Mutating an antibody Fv against the YdeE protein of Bacteroidota

Target, YdeE, a predicted transcriptional regulator (possibly one domain of it): METFTLLGPVIRTTNQNGQAAHDIPALWQRFFAENLAAAIPGRVDNAIYCLYTDYETDHTGPYTTLLGCRVEAGTQAPAGMETRTVPAGQYHEIVAKGNLDSGIIYDAWVTIWQSDLPRAFTADFEVYGERAADPADAEVSIFVAVR

Starting Fv: VH: QVQLQESGPGLVKPSETLSLTCTVSGGSIRGAFSYWGWIRQPPGKGLEWIGSIYQGENTNYNPSLKSRVTISVDTSKNQFSLKMNSMTAADTAVYYCAREQIDLRLLKHNRVSMYVDYWGQGTLVTVSS VL: QSALTQPPSVSGAPGQRVAISCTGSSANIGGGIVVHWYQQLPRTAPKLLIYGNSNRPSGVPDRFSGSQSGTSASLVITGLQPEDEADYFCQSLENSNLRLVFGTGTKVTVL

Predicted structure:
């Protein structure tokens, strides 16, 4: 997979003490309520990306979540947004299928956590593209960086 | 199939607090692409959105009602609730709980949209003067 | 202001075509802001009829269609049936606070 750039609002969070269970939904709520997709310049596709990156250690430590869109390299982030470069490398794809509100994304992450995938903890991301347009019958790709 | 059922008193005295509960079956109230809301309809009149809650924590309220309204969640019972203070005769209405579905196909066009795909049966609340 | 305006009533004989307008402003219809429609049969809860301007949920007959142009939307019923006698509401989203905004409602009478 080649290098690409994501742009959107970011938060710093952790899975400890249920913090991510509050912070990540709040990011999605803000993304919807403020119509932030419309504020992202230089979009190269119509998908929404949820990126997990800047891991201090692994999934048990602090990390950054970016919710946003893929943009042309060098695109300037508006105030309140940031860019991240998803590094080139090997990624394992897991496809979650079904109703987005039935926990299919969480179930896919449980599968990843229980697997013996050699995770790199560089950048992992979820892609909400055309196949996710109907939340009741969606397909979402989850890409996990591997060594 | 998602089903919604309102419960609570049908009669409230003026100045008192309305408390309604919506029980959700066939789906979880913690879904990432749904809001859980309350909508009311005075007899013979139109629909008024009261407010909604996302992921059990993030609320949005109709500005005209915001000072009187609280929406909350009990995730262990898969229920969400409406409290409305200082009830008056003007608040007499059928109250519906609702699932507000985010339309992701419009996010691809730089827009968010939501529609109600499931409604409760409605419960009439009369405020006696 | 921010309300969606509908005619209070429309009527037609069985088999005829009726159209229901939903008039807004640039703040609540158009420019990517879409309209949804609900049918409310007498003494029942509303039911989703059309979403995203023109999409029909499973079980909604194809005689119901929706469209949007400018700051207005339209629901069209062709081949009007007696069971179509109901109230019809349009709805859009006010983006800044995710507020559902309903139209004033239209009663359809089948003559």
């Amino acid at each position: 997979m080649e290098t690409f750039t994501l742009l959107g609002p970011v938060i710093r969070t952790t899975n400890q003490n249920g913090q991510a269970a509050h912070d990540i939904p709040a990011l999605w709520q803000r993304f919807f309520a403020e119509n932030l997709a419309a504020a992202i310049p230089g979009r190269v596709d119509n998908a929404i990306y949820c990126l997990y990156t800047d891991y201090e250690t692994d999934h048990t430590g602090p990390y950054t979540t970016l919710l946003g869109c893929r943009v042309e390299a060098g695109t300037q982030a508006p105030a309140g947004m940031e860019t991240r470069t998803v590094p080139a490398g090997q990624y394992h794809e897991i496809v979650a299928k079904g109703n987005l509100d039935s926990g299919i994304i969480y179930d896919a992450w449980v599968t990843i956590w229980q697997s013996d995938l050699p995770r790199a903890f560089t950048a992992d991301f979820e892609v909400y593209g055309e196949r996710a347009a109907d939340p009741a019958d969606a397909e979402v790709s989850i890409f996990v960086a591997v060594r | 199939q998602v089903q919604l059922q309102e419960s609570g008193p049908g009669l409230v005295k003026p100045s008192e607090t309305l408390s309604l509960t919506c029980t959700v079956s066939g789906g979880s109230i913690r879904g990432a692409f749904s809001y859980w809301g309350w909508i009311r309809q005075p007899p013979g009149k139109g629909l008024e959105w009261i407010g909604s809650i996302y992921q059990g924590e993030n609320t949005n309220y109709n500005p005209s009602l915001k000072s009187r309204v609280t929406i909350s969640v009990d995730t262990s019972k898969n229920q969400f609730s409406l409290k409305m203070n200082s009830m008056t005769a003007a608040d007499t209405a059928v109250y519906y709980c609702a699932r507000e579905q985010i339309d992701l196909r419009l996010l691809k066009h730089n827009r968010v949209s939501m529609y109600v795909d499931y409604w409760g049966q409605g419960t009439l609340v009369t405020v006696s003067s | 202001q921010s309300a969606l305006t509908q005619p209070p009533s429309v009527s037609g004989a069985p088999g005829q075509r009726v159209a229901i307008s939903c008039t807004g402003s640039s703040a609540n219809i158009g420019g990517g802001i879409v309209v949804h429609w609900y049918q409310q049969l007498p003494r029942t809860a509303p039911k989703l009829l059309i979403y995203g301007n023109s999409n029909r949920p499973s079980g909604v007959p194809d005689r119901f269609s929706g469209s949007q142009s400018g700051t207005s939307a339209s629901l069209v019923i062709t081949g009007l049936q007696p069971e179509d006698e109901a109230d019809y509401f349009c709805q859009s989203l006010e983006n800044s606070n995710l507020r559902l905004v309903f139209g004033t409602g239209t009663k359809v009478t089948v003559l």

The site includes a helical stretch carrying P25, W28, Q29, F32 and A33. At the start, the first two heavy-chain CDRs cover much of this stretch, and CDR-H1 also hydrogen-bonds to D101. The long CDR-H3 reaches from F32 toward N46 and I48 and toward A132, A133 and P135, while CDR-L3 rests against F32 and A33.

Binder residues carry H: or L: for the heavy or light chain, and target residues have no prefix. Numbering is sequential along each chain and follows no antibody scheme. Every structure and binding outcome here comes from a predictive model, and none has been measured. Each variant is compared with the parent sequence, meaning the best design up to that point.

1. Which way does predicted affinity move with H:S113T? Upward. Neither serine nor threonine at this CDR-H3 position keeps a steady contact with the target, so the effect appears indirect. H:R99 gains a salt bridge to D101, H:S28 gains a backbone hydrogen bond to it, and H:R111 settles against N35. Meanwhile, H:A32 and H:F33 give up their backbone bonds to D101, and H:L104 leaves P135. The branched threonine may bias the loop's shape, though the contacts cannot establish that. H:S113T enters the parent sequence.

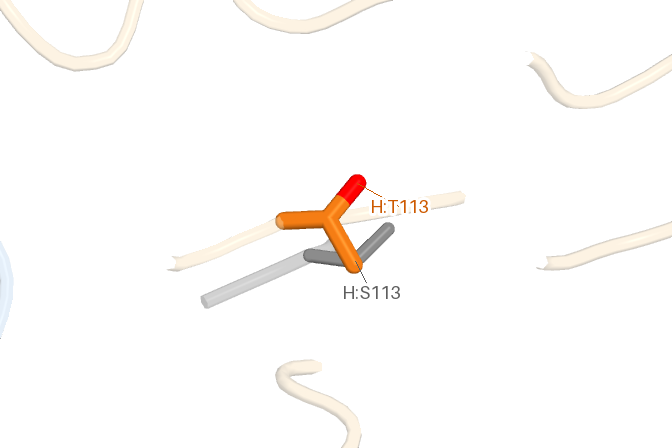
H:S113T is shown with no target residue near enough to draw; close-ups use gray for the old side chain, orange for the new one and blue for the target. Throughout, dashed lines are the polar contacts of just the one model drawn; the discussion ignores those that don't recur across predictions.

2. Is H:A32I predicted to hold the target more firmly than the parent sequence does? Yes, more firmly. The small CDR-H1 alanine only grazes F32 and D101, whereas isoleucine lies against the rings of W28 and Y128. H:S28 also gains a hydrogen bond to the backbone of D101. A branched hydrocarbon probably covers aromatic surface that a methyl group cannot reach. The mutation is kept.

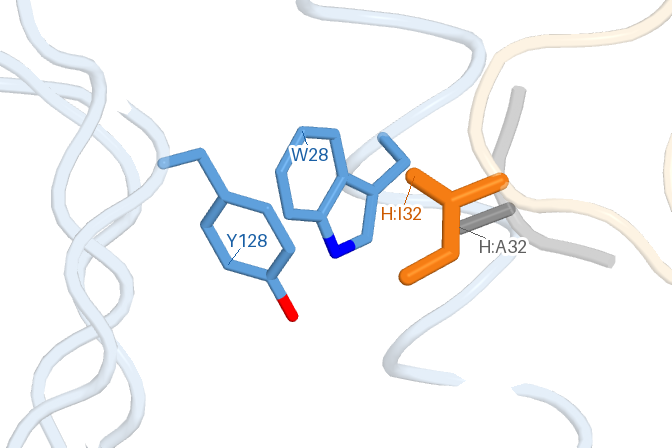
H:A32I is shown with W28 and Y128 of the target.

3. How would H:S28W + H:Y35G change the modelled interaction? They would weaken it. In CDR-H1, H:S28 touches D101 and hydrogen-bonds to its backbone, while H:Y35 bonds to Q29 and leans on Q29 and F32. Neither replacement holds a steady contact. The pose shifts, and H:Y54 loses W28 and F32, although the H:I32 and H:F33 backbones pick up bonds to D101. Removing the tyrosine ring plausibly leaves a gap, but the cost cannot be divided between the mutations. Both are dropped.

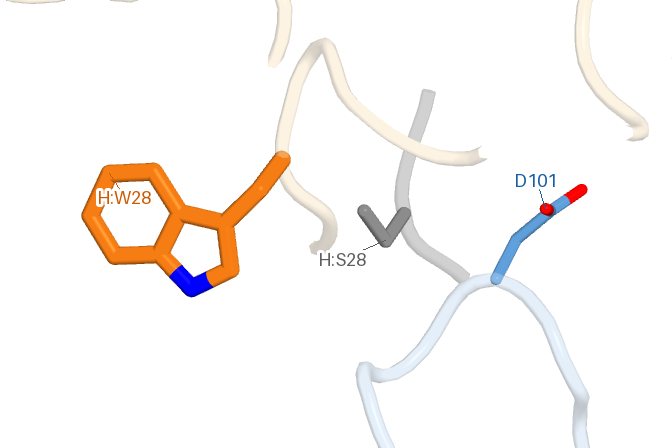
H:S28W is shown with D101 of the target.

4. What happens to predicted affinity with H:Q55F? It falls. Glutamine and phenylalanine both rest on P25 from CDR-H2, so the ring finds no new partner. Elsewhere, H:Y54 loses W28, H:Y35 loses F32 and H:I32 loses Y128. Aromatic rings often sit well on proline, but in this parent sequence the larger group may disturb the surrounding fit. Glutamine stays.

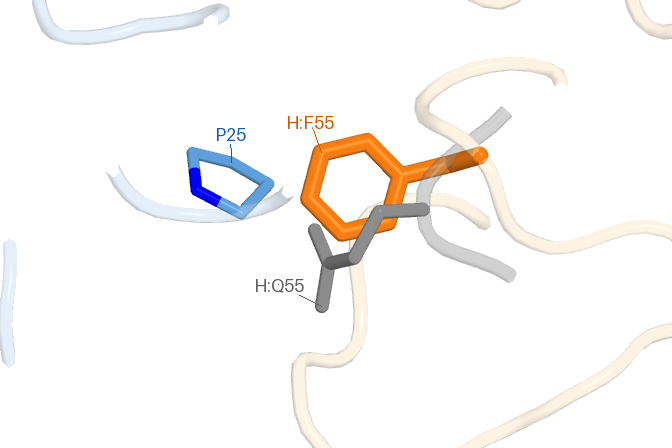
H:Q55F is shown with P25 of the target.

5. Does H:G26F improve predicted binding? No, it is roughly neutral. Glycine at the start of CDR-H1 only brushes N99, and phenylalanine does no more. The position seems too peripheral for a large hydrophobic group to find a surface to cover. The parent sequence is unchanged.

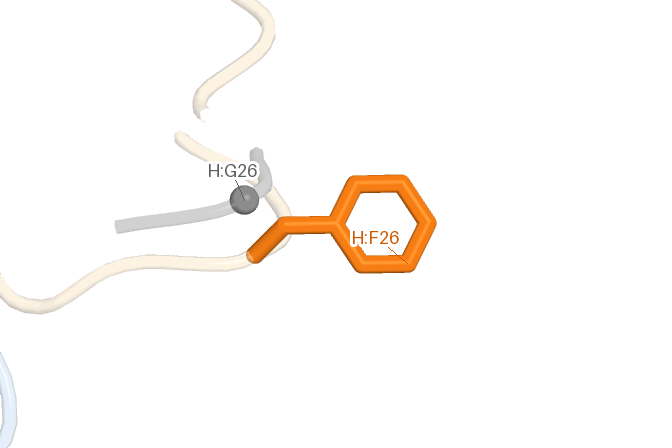
H:G26F is shown with no target residue close enough to appear.

6. In which direction does H:S28K take the computed affinity? Upward. Serine touches D101 and bonds to its backbone. Lysine makes a backbone-to-backbone hydrogen bond with D101 and also lies against S102, while H:Y35 loses its packing against Q29. A positive charge may suit the neighbourhood of an aspartate, but no salt bridge from the lysine appears, so its longer reach is at least as plausible a reason. H:S28K is carried forward.

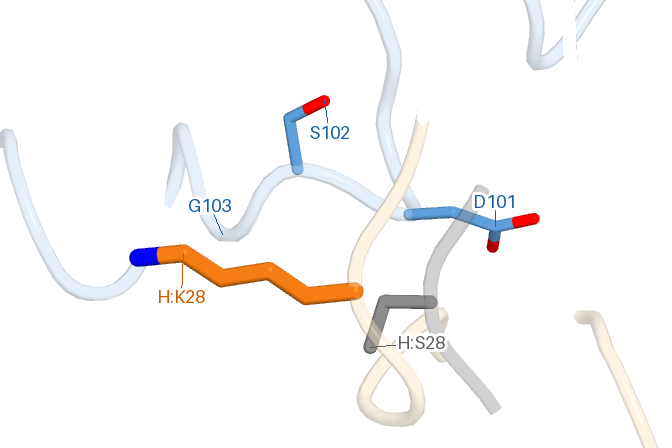
H:S28K is shown with D101, S102 and G103 of the target.

7. Would H:I29R leave the target more tightly bound in the model? No, about as tightly as before. This CDR-H1 isoleucine hardly reaches D101. With arginine in its place, the backbones of H:R29, H:R30 and H:G31 all hydrogen-bond to that aspartate, but the new side chain forms no salt bridge. Such bonds may simply replace ones otherwise made with water, for little net gain. The mutation is not adopted.

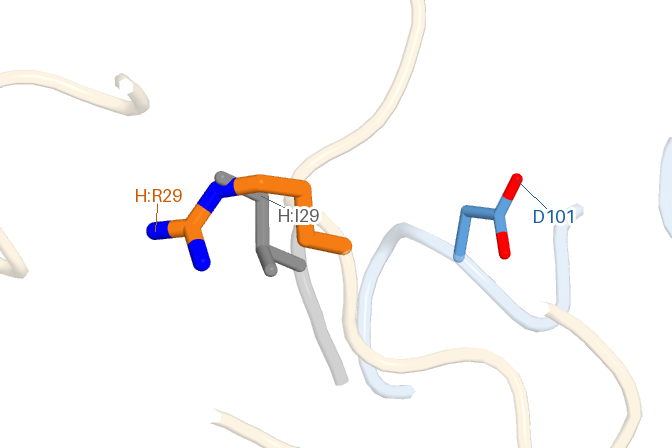
H:I29R is shown with D101 of the target.

8. How is H:G31R expected to affect the interaction? It would weaken it greatly. The CDR-H1 glycine only skims L100 and D101. Arginine presses against both, bonds to the L100 backbone and forms a salt bridge with D101. However, H:K28 loses its hold on D101 and S102, and H:S34 loses its bond to D101. New contacts by H:Y35, H:N110 and L:L98 do not compensate. The loop probably needs the small size or backbone freedom of glycine to arrange itself around the aspartate. Glycine is retained.

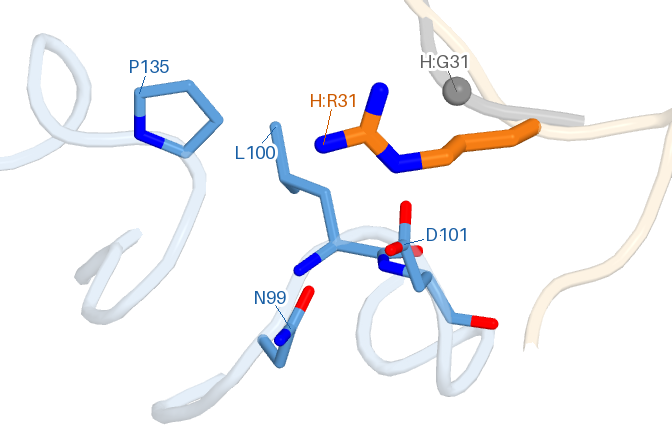
H:G31R is shown with N99, L100, D101 and P135 of the target.

9. What change in predicted affinity comes with L:L98N? It falls sharply. The CDR-L3 leucine rests on A33. Asparagine keeps that contact and adds a hydrogen bond to the A33 backbone, but H:Y35 loses F32, H:N60 loses its bond to Q29, and H:K28 loses its bond to D101. An amide is costly to strip of water and is likely a poor match for this nonpolar part of the helix. The variant is discarded.

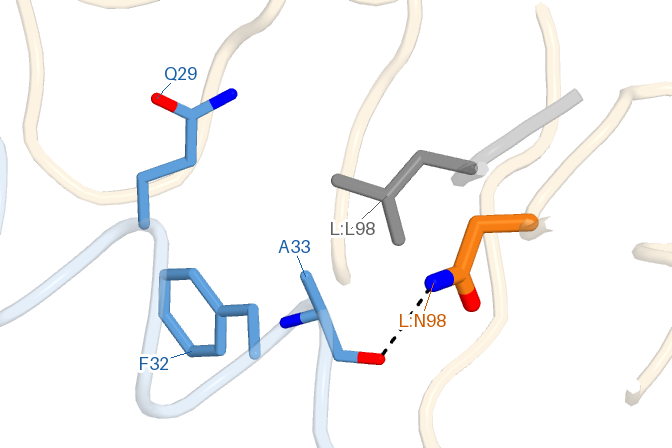
L:L98N is shown with Q29, F32 and A33 of the target.

10. Does L:L98I improve binding in the prediction? No, it makes binding worse. Isoleucine touches F32 as well as A33, and H:Y35 regains its packing on Q29, while H:R111 loses N35. These contacts do not readily explain the decline. Isoleucine branches closer to the backbone than leucine, so the results at this position suggest that shape matters along with hydrophobicity. Leucine stays.

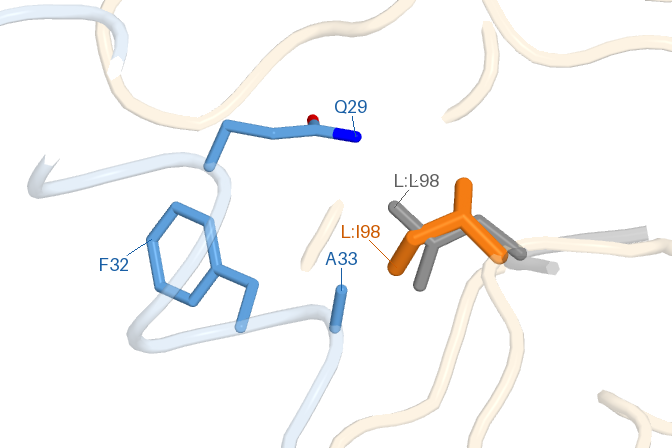
L:L98I is shown with Q29, F32 and A33 of the target.

11. Which way does modelled affinity go with H:R30Y + H:Y35W? Steeply downward. At H:30, both side chains remain at the fringe of D101. At H:35, tryptophan rests on A33 in place of the tyrosine's bond to Q29 and contact with F32. CDR-H2 suffers too, as H:Y54 leaves W28, H:Q55 leaves P25 and H:E57 loses its hydrogen bond to H22. The bulkier ring, which lacks a hydroxyl, is the likelier cause, though this variant does not isolate it. Neither mutation is kept.

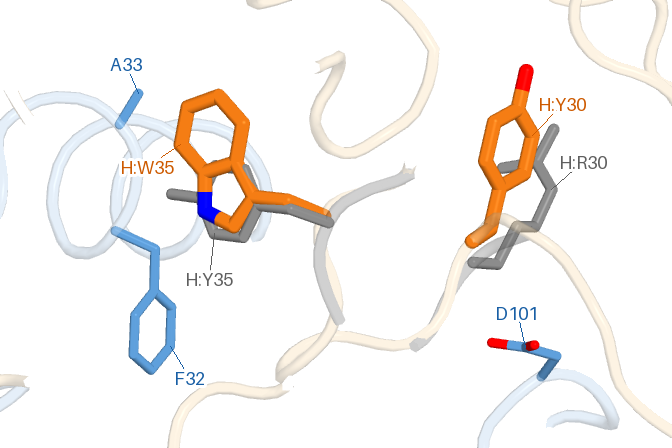
H:Y35W + H:R30Y are shown with F32, A33 and D101 of the target, with the old binder laid onto the new pose.

12. Is the target predicted to be held more firmly with H:G56I + H:Q101R? No, about as firmly. Position H:56 in CDR-H2 has no lasting contact as either glycine or isoleucine. In CDR-H3, arginine lies against P135 as glutamine does, without gaining a salt bridge, and H:L104 loses Y128. Both long side chains can presumably offer their methylene groups to the proline. The parent sequence stands.

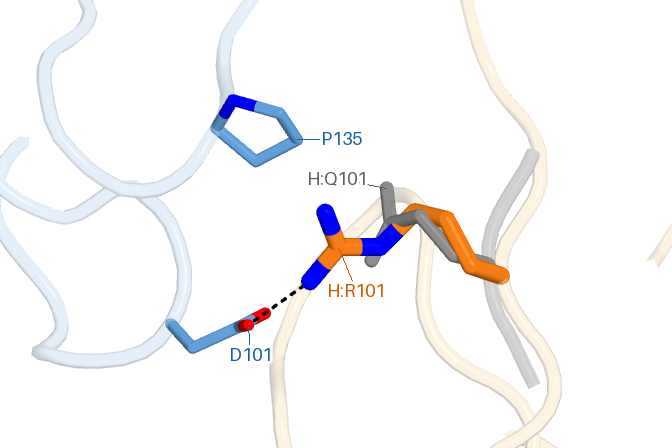
H:Q101R is shown with D101 and P135 of the target.

13. How would H:I32V alter the computed interaction? It would leave it much the same. Valine, shorter by a carbon, keeps the contact with W28 but no longer reaches Y128. Together with the earlier move from alanine, this suggests that covering W28 with a branched side chain matters more than extending to Y128. Isoleucine remains in the parent sequence.

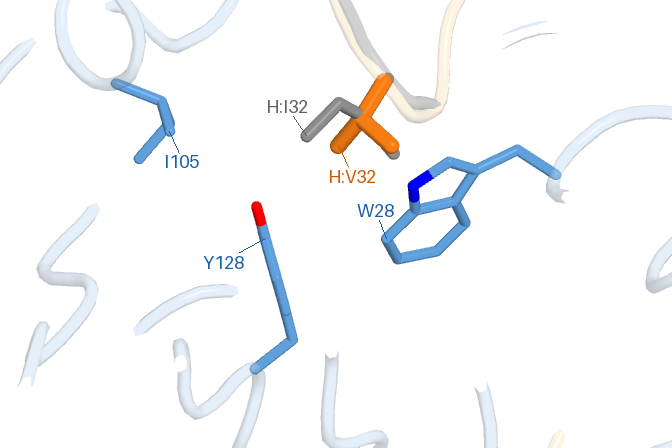
H:I32V is shown with W28, I105 and Y128 of the target.

14. What does H:S34Y + H:N60K do to predicted affinity? It lowers it greatly. H:S34 in CDR-H1 hydrogen-bonds to D101, and H:N60 in CDR-H2 does the same with Q29. Tyrosine instead sits against D101 and P135, and lysine finds no steady partner. The pose shifts, pulling H:K28 off D101 and S102, even as H:F33 gains P135 and H:N110 bonds to R43. Short polar side chains seem to suit these spacings, but either mutation could account for the loss. Both are set aside.

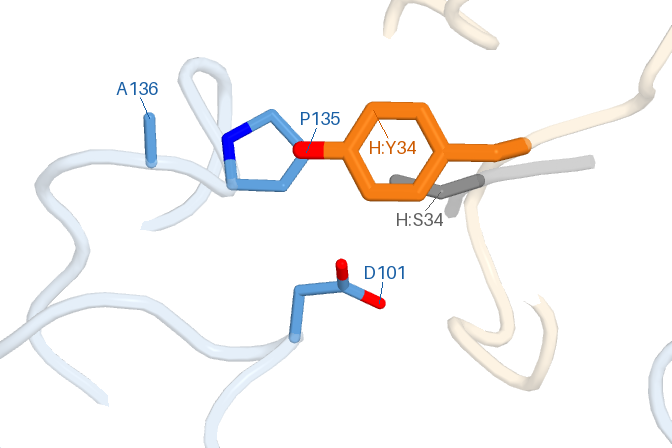
H:S34Y is shown with D101, P135 and A136 of the target.

15. Does H:K108L + H:N110G improve predicted binding? Yes. In CDR-H3, lysine touches only N46, whereas leucine nestles among N46, A47, I48 and G129 and bonds to R43 through its backbone. H:N110 has no steady contact in the parent sequence, and glycine just brushes N35, A37, A38 and R43. H:R105 gains a salt bridge to E130, and H:L107 and L:L98 meet F32, while H:K28 loses S102, H:L104 loses Y128 and H:R111 loses N35. Leucine may fill a hollow that suits a charged group less well, and glycine may let the loop settle, but the credit belongs to the pair. Both join the parent sequence.

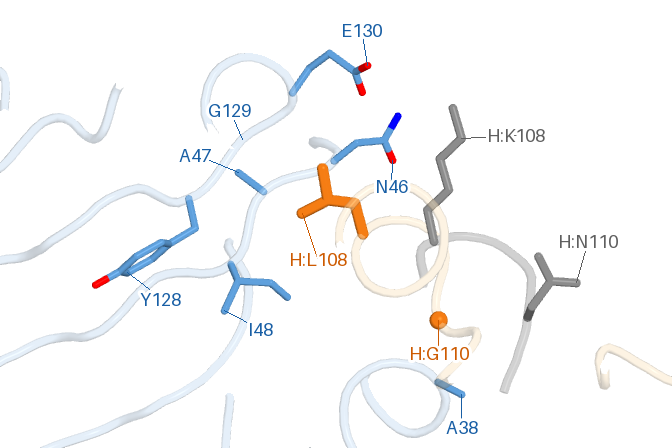
H:K108L + H:N110G are shown with A38, N46, A47, I48, G129 and E130 among the target residues.

16. Where does predicted affinity move with H:Q55F in this newer parent sequence? It stays about where it is. Phenylalanine again replaces glutamine against P25. This time H:Y35 gains packing on Q29, while H:E57 loses both its bond to H22 and its packing there. The cost of the mutation seems to depend on the rest of the binder, and in neither setting does the ring offer a predicted advantage. Glutamine is kept.

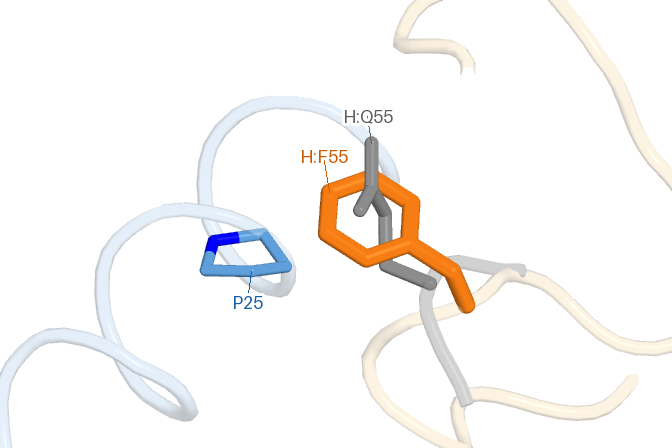
H:Q55F is shown with P25 of the target.

The best design overall is variant 15, which carries H:S28K + H:A32I + H:K108L + H:N110G + H:S113T. Its predicted binding is far better than that of the starting Fv, and its interface is modelled with confidence.

Final Fv: VH: QVQLQESGPGLVKPSETLSLTCTVSGGKIRGIFSYWGWIRQPPGKGLEWIGSIYQGENTNYNPSLKSRVTISVDTSKNQFSLKMNSMTAADTAVYYCAREQIDLRLLLHGRVTMYVDYWGQGTLVTVSS VL: QSALTQPPSVSGAPGQRVAISCTGSSANIGGGIVVHWYQQLPRTAPKLLIYGNSNRPSGVPDRFSGSQSGTSASLVITGLQPEDEADYFCQSLENSNLRLVFGTGTKVTVL

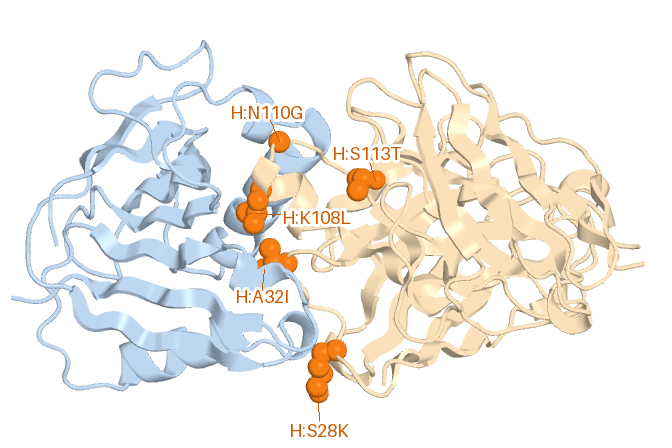
The whole final complex is shown with the target in pale blue, the binder in pale orange and side chains that differ from the start as orange spheres.

What does this target want from a binder? The predictions favor hydrophobic cover over W28 and F32. H:F33 and H:Y54 contact both, with a branched residue, isoleucine or valine, at H:32 against W28. Around F32 sit H:Y35, H:I102, H:L107, H:V112 and L:L98, where leucine fares better than isoleucine or asparagine. In CDR-H3, the predictions favor leucine at H:108 against the N46 to I48 stretch, paired with glycine at H:110, and threonine at H:113 behind the interface.

Polar partners complete the modelled fit. D101 is met by the backbone of H:G31, the hydroxyl of H:S34 and the charge of H:R99. Lysine is favored over serine at nearby H:28, although it keeps no steady contact in the final model. Q29 takes hydrogen bonds from H:Y35 and H:N60, H22 pairs with H:E57, and E130 with H:R105.

The predictions argue against arginine at H:31, a polar amide at L:98, and the tested combinations that replace H:Y35 or exchange H:S34 and H:N60 for longer residues. Added bulk at H:26, H:55 or H:56 brings no computed gain. A new hydrogen bond or salt bridge appears to be a poor trade when it displaces the contacts around it.